The target is an HPt domain-containing protein from Novosphingobium.

Target sequence: MDLIDRELTLSQFEALPPEVVAPLCEATASDLREWSLRLLEAVVAEDPEAVRRARHSLKGLCANFGADSVMQHAGGDLRPPEARARFQDCIEATITAVLAIAAPLIPQ

Starting nanobody, numbered sequentially along the chain: QLQLVESGGGLVQAGGSMRLSCAASGSIRNRPMGWHRQAPGKQRELVAAIFLRVPIYDDSVKGRFTISRDNTKNTVYLQMNSLKVEDTAVYYCARAESFLGEPDYWGQGTQVTVSS

This is the structural model for those sequences.
């Protein structure tokens, strides 16, 4: 399963004014990290409503990039610490993949 | 499936202000959203778009219009200040698959009329 849909991800950036690309990359990374942290905190706190809200936010974010691997991990059982670690690794890999698509479009 | 409903349009004097709202029947959380307008006899044009807190504006409205969203209310807004007669149009809320891409969902539109 791919980390991202490469064509869909490129389409998020390719038509933008160049000065907007870096802020969008920063927002993408920030939001993916924020909601991943909220999901993990909700799991550890055994707060199912917070789990549902965080999964919902991640689903919307991931749809913009076709990030199915993140959604699969986020929807799984995150109570085992190993599952949480794999989810965090997937989040960071996904951020890296998105930023790699956007990087050539950022002015030097 | 997704329904977008605009509100807040009407008649306003030049120099005035107006705020448009777009309520969605399904989640628009963290999706690219935009406002477009169509003046009589003209093609529909992008006014403003927003994705992950990053807004983009048509040059004709920069500094006068502000797009924002409230994810908890599943709503997108367009604050329009310093309105000009040239801003007269039907305003449409839209969702797109990609930022600045072709919208895949449209609202029915709300009329904004700016009188001199």
């Amino acid at each position: 399963m791919d980390l991202i849909d490469r064509e869909l991800t490129l389409s998020q950036f390719e038509a933008l004014p160049p000065e907007v690309v870096a802020p969008l990359c920063e927002a993408t990374a920030s939001d993916l990290r924020e909601w991943s942290l909220r999901l993990l905190e909700a799991v550890v706190a055994e707060d199912p409503e917070a789990v549902r809200r965080a999964r919902h936010s991640l689903k919307g974010l991931c749809a913009n990039f076709g990030a199915d691997s993140v959604m699969q991990h986020a929807g799984g059982d995150l109570r085992p610490p190993e599952a949480r670690a794999r989810f965090q690794d997937c989040i960071e890999a996904t951020i890296t993949a998105v930023l790699a698509i956007a990087a050539p479009l950022i002015p030097q | 499936q997704l329904q977008l409903v605009e509100s807040g349009g009407g008649l306003v004097q030049a120099g005035g202000s107006m705020r448009l709202s777009c309520a969605a029947s399904g989640s628009i959380r963290n999706r690219p959203m935009g406002w477009h307008r169509q003046a009589p006899g003209k093609q529909r044009e992008l006014v403003a778009a927003i994705f992950l807190r990053v807004p983009i504006y048509d040059d004709s409205v920069k500094g006068r219009f502000t797009i924002s969203r409230d994810n908890t209310k599943n709503t997108v807004y367009l604050q329009m200040n310093s309105l000009k007669v040239e801003d007269t149009a039907v305003y449409y809320c839209a969702r797109a698959e990609s930022f600045l891409g072709e919208p895949d969902y449209w609202g029915q539109g709300t009329q904004v009329t700016v009188s001199s």

All structures and outcomes here are a model's predictions, plausible but untested by experiment.

## Design 1

The starting binder is our first reference. Its F51 rests against target Q12, L24 and N64, and its R53 forms a salt bridge with target D31. Are F51T and R53V together predicted to weaken or strengthen the association?

They weaken it greatly, leaving no reliable pose. Losing the ring, the charge pair or both could be responsible.

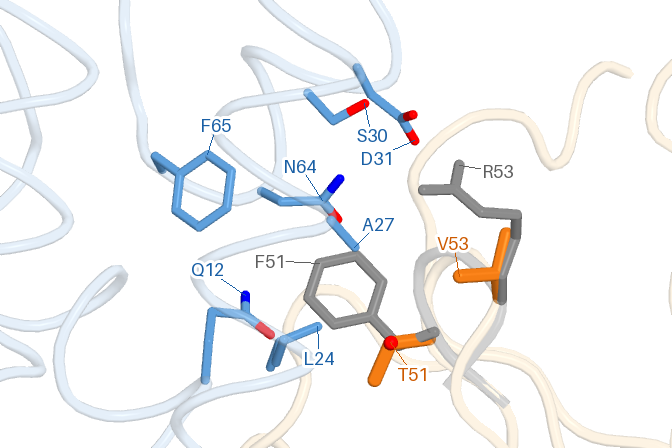
F51T and R53V, overlaid on the earlier pose near target Q12, L24, D31 and N64, with old side chains gray, new ones orange and target residues blue. Dashes in these pictures mark polar contacts in a single prediction; the text follows the consensus of the predictions, so the two can differ.

## Design 2

Binder R31 touches target G60 and hydrogen-bonds to N64, while binder L52 nestles among target L24, A27, T28 and L61. Would R31G with L52Q hurt the modelled grip?

Yes, severely, and the binder cannot be placed with confidence. A polar glutamine probably suits that largely nonpolar patch poorly, though glycine may also loosen its loop.

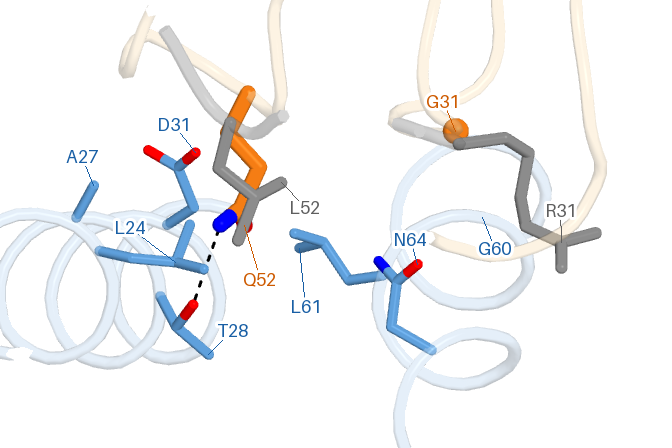
R31G and L52Q beside target L24, T28, G60, L61 and N64.

## Design 3

R31K alone keeps a positive charge at the CDR1 position that meets target G60 and N64. Is it predicted to strengthen or weaken binding?

It strengthens it, and this design becomes the reference. The lysine only grazes target A63 and N64, and binder S27 and R29 lose their hydrogen bonds to the target, so the contacts do not explain the gain.

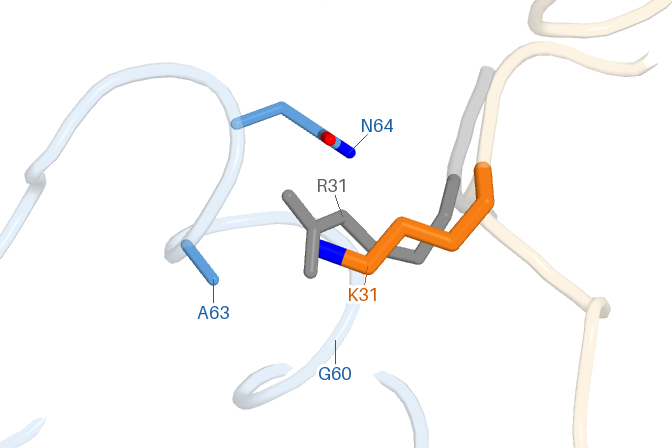
R31K beside target G60, A63 and N64.

## Design 4

F51N removes the ring lying against target Q12, L24 and N64, and E97Y changes a CDR3 residue whose backbone bonds to target Q12. Should we expect a better binder than the reference?

No, a far poorer one. Binder N51 merely brushes target L16 and L24, and binder Y97 meets target A63, without the Q12 bond. Asparagine is probably too small and polar to replace the ring, though either edit may contribute.

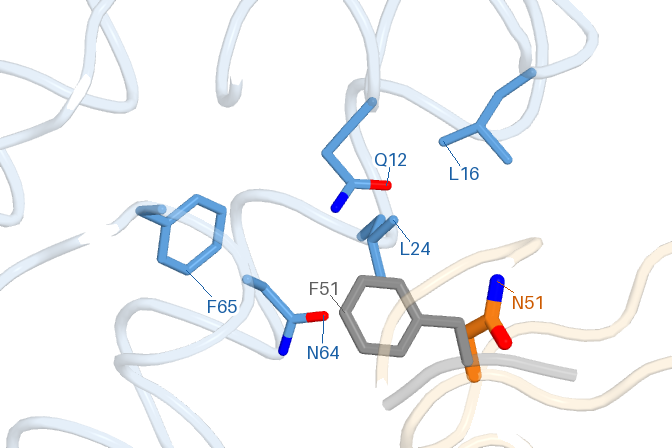
F51N beside target Q12, L16, L24 and N64.

## Design 5

Binder N30 lies on target G60 and L61 and hydrogen-bonds to the S57 backbone and, through its own backbone, to N64. Binder R53 pairs with target D31. Do N30E and R53L weaken or strengthen the computed association?

They weaken it sharply. The glutamate reaches target W35 and bonds to S57, but the N64 bond goes, and the leucine finds no lasting partner. The missing salt bridge is a likely cost.

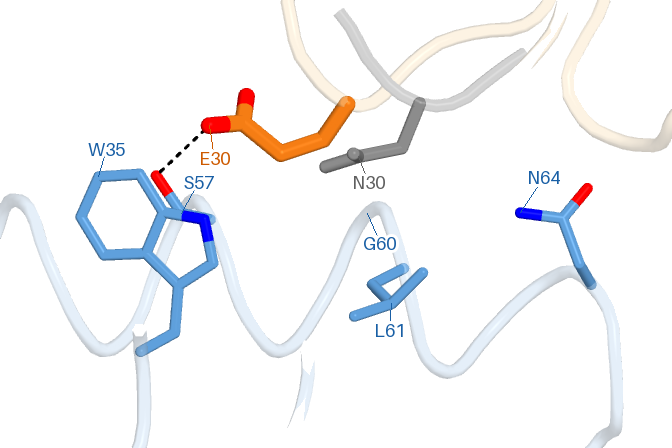
N30E beside target W35, S57 and N64.

## Design 6

Binder V54 leans on target P23 and L24, and binder L100 on target A15 and L16. Would V54E with L100I hurt the predicted grip?

Yes, badly, and no dependable pose emerges. A charge against nonpolar side chains is the likelier cause, but isoleucine's different branching could matter too.

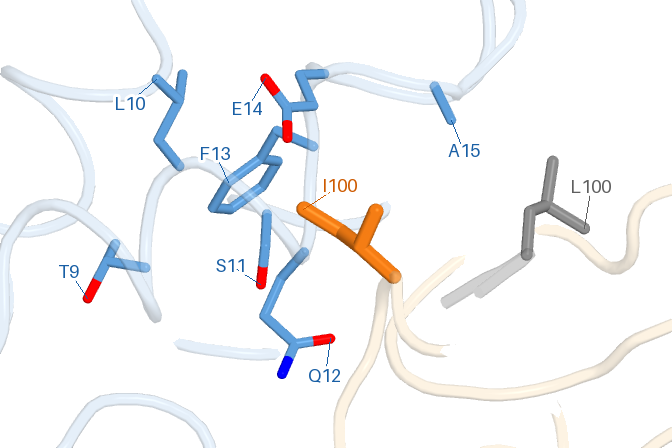
L100I, overlaid on the earlier pose near target S11, Q12 and A15.

## Design 7

In CDR3, S98 touches target S11, while F99 touches target L16 and makes a backbone bond to Q12. Are S98N and F99W predicted to strengthen or weaken binding?

They weaken it greatly. The tryptophan spreads across target Q12, F13, L24, N64 and F65, but the asparagine leaves S11, and binder F51 loses target Q12 and N64. The larger ring may gain its contacts by displacing a neighbour.

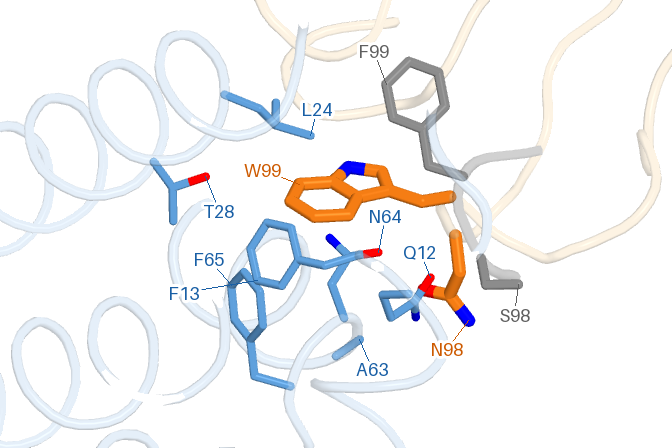
S98N and F99W beside target Q12, F13, L24, N64 and F65.

## Design 8

N30M replaces the asparagine bonded to target S57 and N64, and L52S shrinks the leucine against target L24, T28 and L61. Is this version expected to outperform the reference?

No, it falls far behind. The methionine lies along target S57, G60 and L61 without either bond, and the serine trades its packing for a hydrogen bond to target D31. That bond probably cannot repay the lost nonpolar contact.

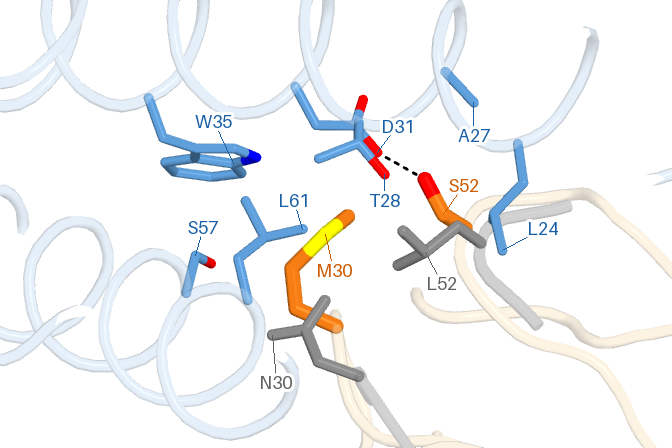
N30M and L52S beside target L24, D31, S57 and L61.

## Design 9

V54L enlarges the side chain on target P23 and L24, and S98I the one on target S11. Does the pair weaken or strengthen the modelled association?

It weakens it substantially. Both residues keep their partners, yet binder F51, E97 and F99 all lose interactions with target Q12. The extra bulk may nudge the loops out of position.

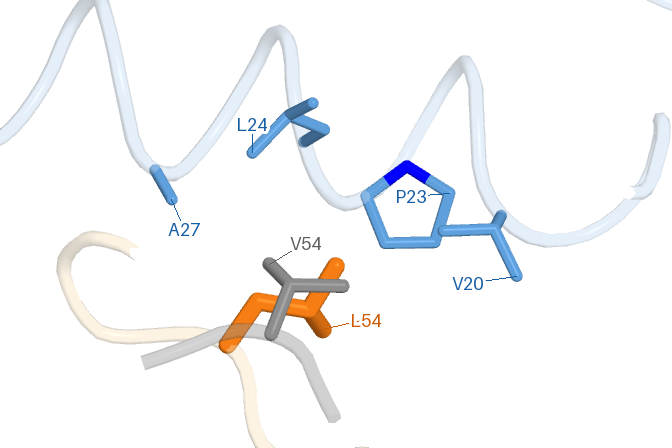
V54L beside target V20, P23, L24 and A27.

## Design 10

Binder S27 has no stable contact in the reference, and binder S98 rests on target S11. Would S27R with S98D hurt the grip?

Yes, predicted binding weakens. The arginine stays unengaged, and the aspartate hydrogen-bonds to target S11 and Q12. Binder F51 and L100 lose target Q12 and A15 respectively, which may outweigh the new bonds.

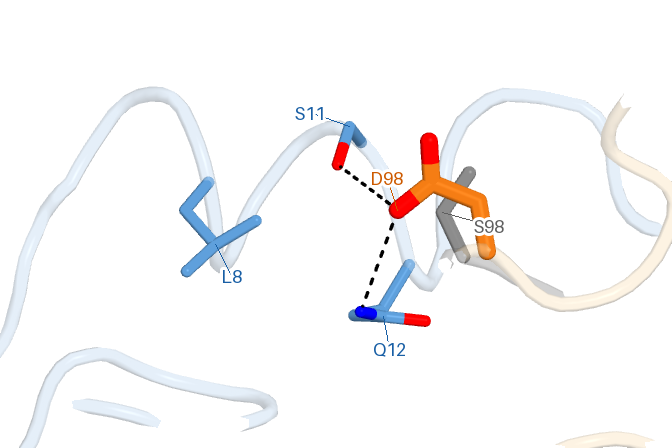
S98D beside target L8, S11 and Q12.

## Design 11

In CDR1, R29 only skims target S57, and P32 skims target Q12 and N64. Are R29H and P32Y predicted to strengthen or weaken binding?

They weaken it greatly. The histidine bonds to target W35, but the tyrosine makes only glancing contacts, and binder F51, E97 and S98 lose interactions around target S11 and Q12. The rigid proline may have helped shape the binding surface.

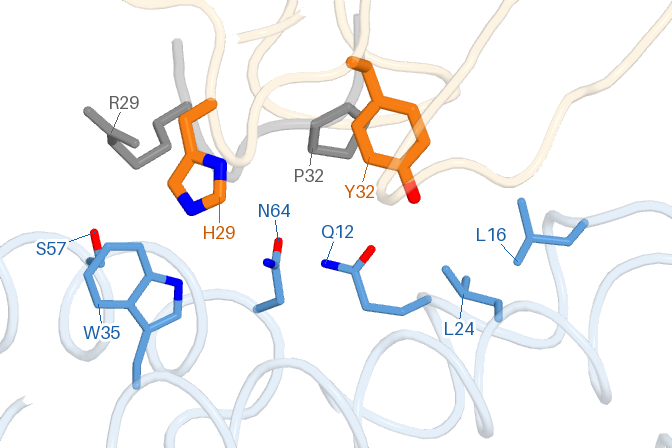
R29H and P32Y beside target Q12, L16, W35 and S57.

## Design 12

Binder K31 hardly reaches target A63 and N64, and binder E97 holds target Q12 through its backbone. Do K31S and E97R make a better predicted binder than the reference?

Yes, and both edits enter the new reference. The serine has no steady partner and the arginine keeps the same backbone bond, so the contacts leave the improvement unexplained.

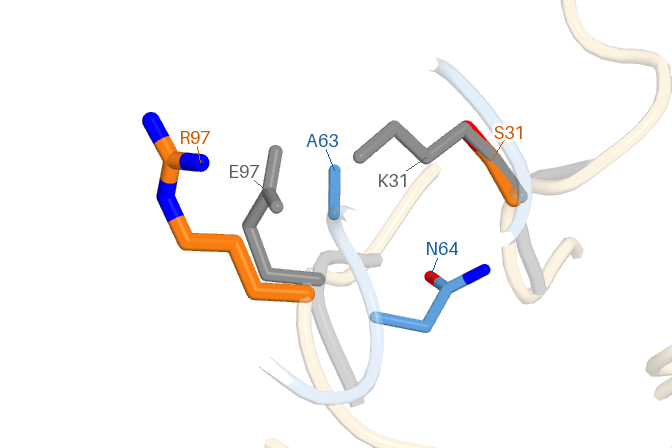
K31S and E97R beside target A63 and N64.

## Design 13

N30T alters the residue bonded to target S57 and N64, and F51N removes the ring on target Q12, L24 and N64. Do they weaken or strengthen the computed association?

They weaken it severely. The threonine keeps target G60 and L61 but neither bond, and the asparagine retains only target L24. Every replacement of binder F51 so far has fared badly, suggesting the ring matters, although each came with another edit.

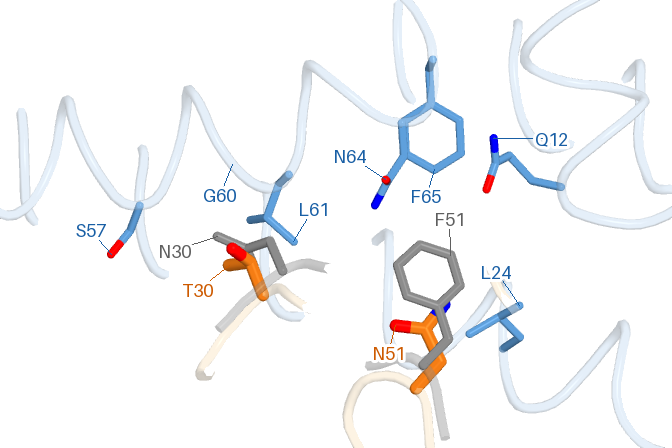
N30T and F51N beside target Q12, L24, G60, L61 and N64.

## Design 14

Binder N30 sits by target S57, G60, L61 and N64, and binder I56 touches target P17 and V20. Would N30F with I56V hurt the grip?

No, it is predicted to improve, making this the reference. The phenylalanine covers target W35, S57, G60 and L61 and preserves the backbone bond to N64, while the valine keeps both partners. Aromatic packing against target W35 is a plausible reason, though neither edit is tested alone.

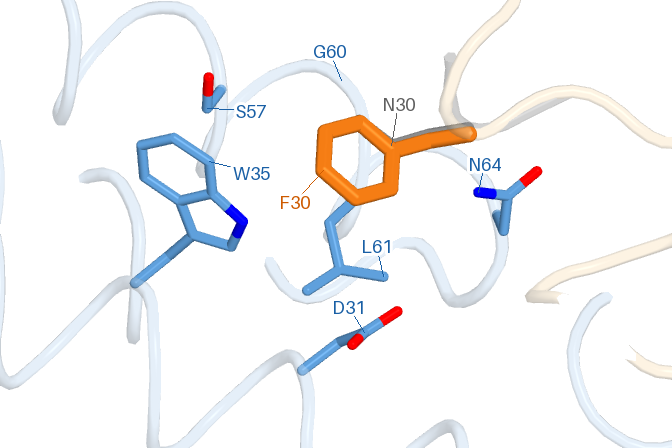
N30F beside target W35, S57, G60, L61 and N64.

## Design 15

V56I restores isoleucine beside target P17 and V20, and F99Y adds a hydroxyl to the ring against target Q12, L16 and L24. Is the pair predicted to strengthen or weaken binding?

It weakens it sharply. The isoleucine meets target L16 and V20, and the tyrosine loses both the packing and the backbone bond at target Q12. Since earlier references carried I56, the hydroxyl is the stronger suspect.

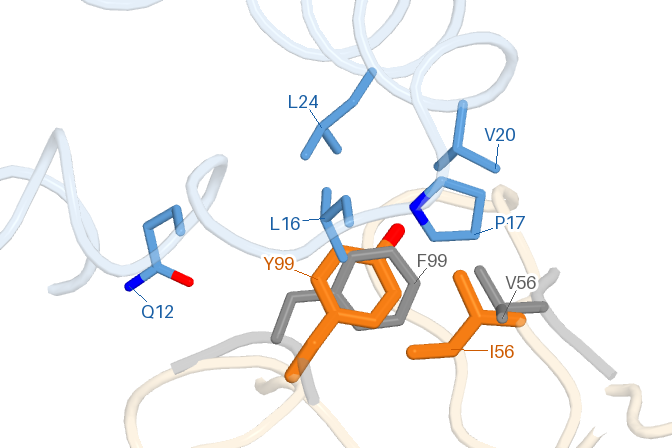
V56I and F99Y beside target Q12, L16, P17, V20 and L24.

## Design 16

Binder F30 spans target W35, S57, G60 and L61, and binder R97 makes a backbone bond to target Q12. Should F30L with R97G give a better binder than the reference?

No, the prediction is far poorer. The leucine no longer reaches target W35, and although the glycine keeps its bond, binder S98 loses one to target S11. Lost aromatic packing and a floppier CDR3 could each contribute.

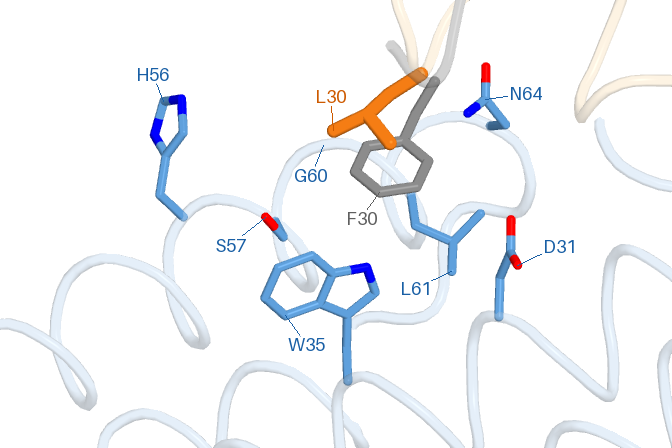
F30L beside target W35, S57, G60 and L61.

## Design 17

Binder L52 fits among target L24, A27, T28 and L61, and binder V54 lies on target P23 and L24. Do L52K and V54Y weaken or strengthen the modelled association?

They weaken it drastically, leaving the pose uncertain. Burying lysine's charge is probably costly, and tyrosine may be too large for valine's place.

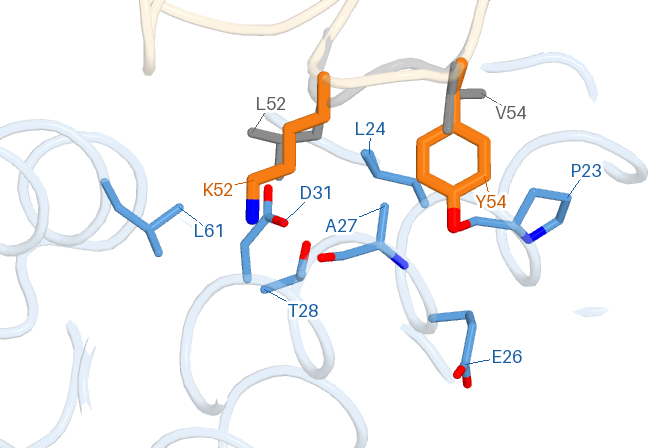
L52K and V54Y, overlaid on the earlier pose near target P23, L24, A27, T28 and L61.

## What the predictions favor

Design 14 is the best overall and is predicted to bind far better than the start. It differs from the start by N30F, R31S, I56V and E97R, and its interface is modelled with confidence.

Its sequence: QLQLVESGGGLVQAGGSMRLSCAASGSIRFSPMGWHRQAPGKQRELVAAIFLRVPVYDDSVKGRFTISRDNTKNTVYLQMNSLKVEDTAVYYCARARSFLGEPDYWGQGTQVTVSS

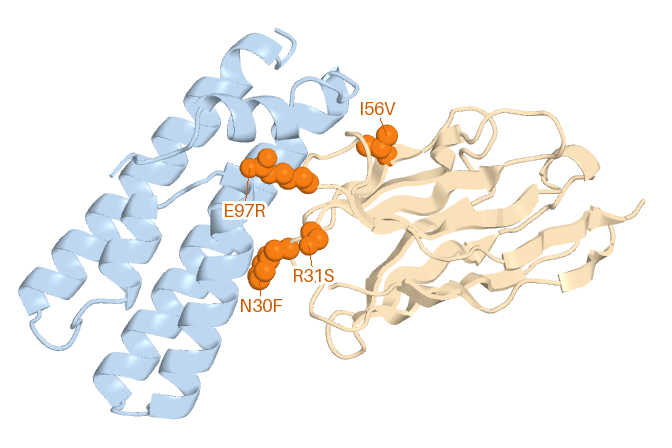
The final complex, with the target pale blue, the binder pale orange and side chains that differ from the start as orange spheres.

The predictions favor a largely nonpolar interface built around three binder phenylalanines: F30 against target W35, S57, G60 and L61; F51 against target Q12, L24 and N64; and F99 against target Q12, L16 and L24. Aliphatic side chains at binder positions 52, 54, 56 and 100 cover the adjoining nonpolar surface, and a positive R53 pairs with target D31.

In CDR3, they favor a small serine at 98 beside target S11 and intact backbone bonds from 97 and 99 to target Q12. Binder position 31 needs no firm contact, and serine there does well alongside arginine at 97.

The predictions disfavor designs with polar or charged residues at binder 51, 52 or 54, extra bulk at 54, 98 or 99, or tyrosine in place of P32. These preferences come from paired edits, so each is an inference. Across the series, new contacts tend not to pay when existing ones around target Q12 are lost.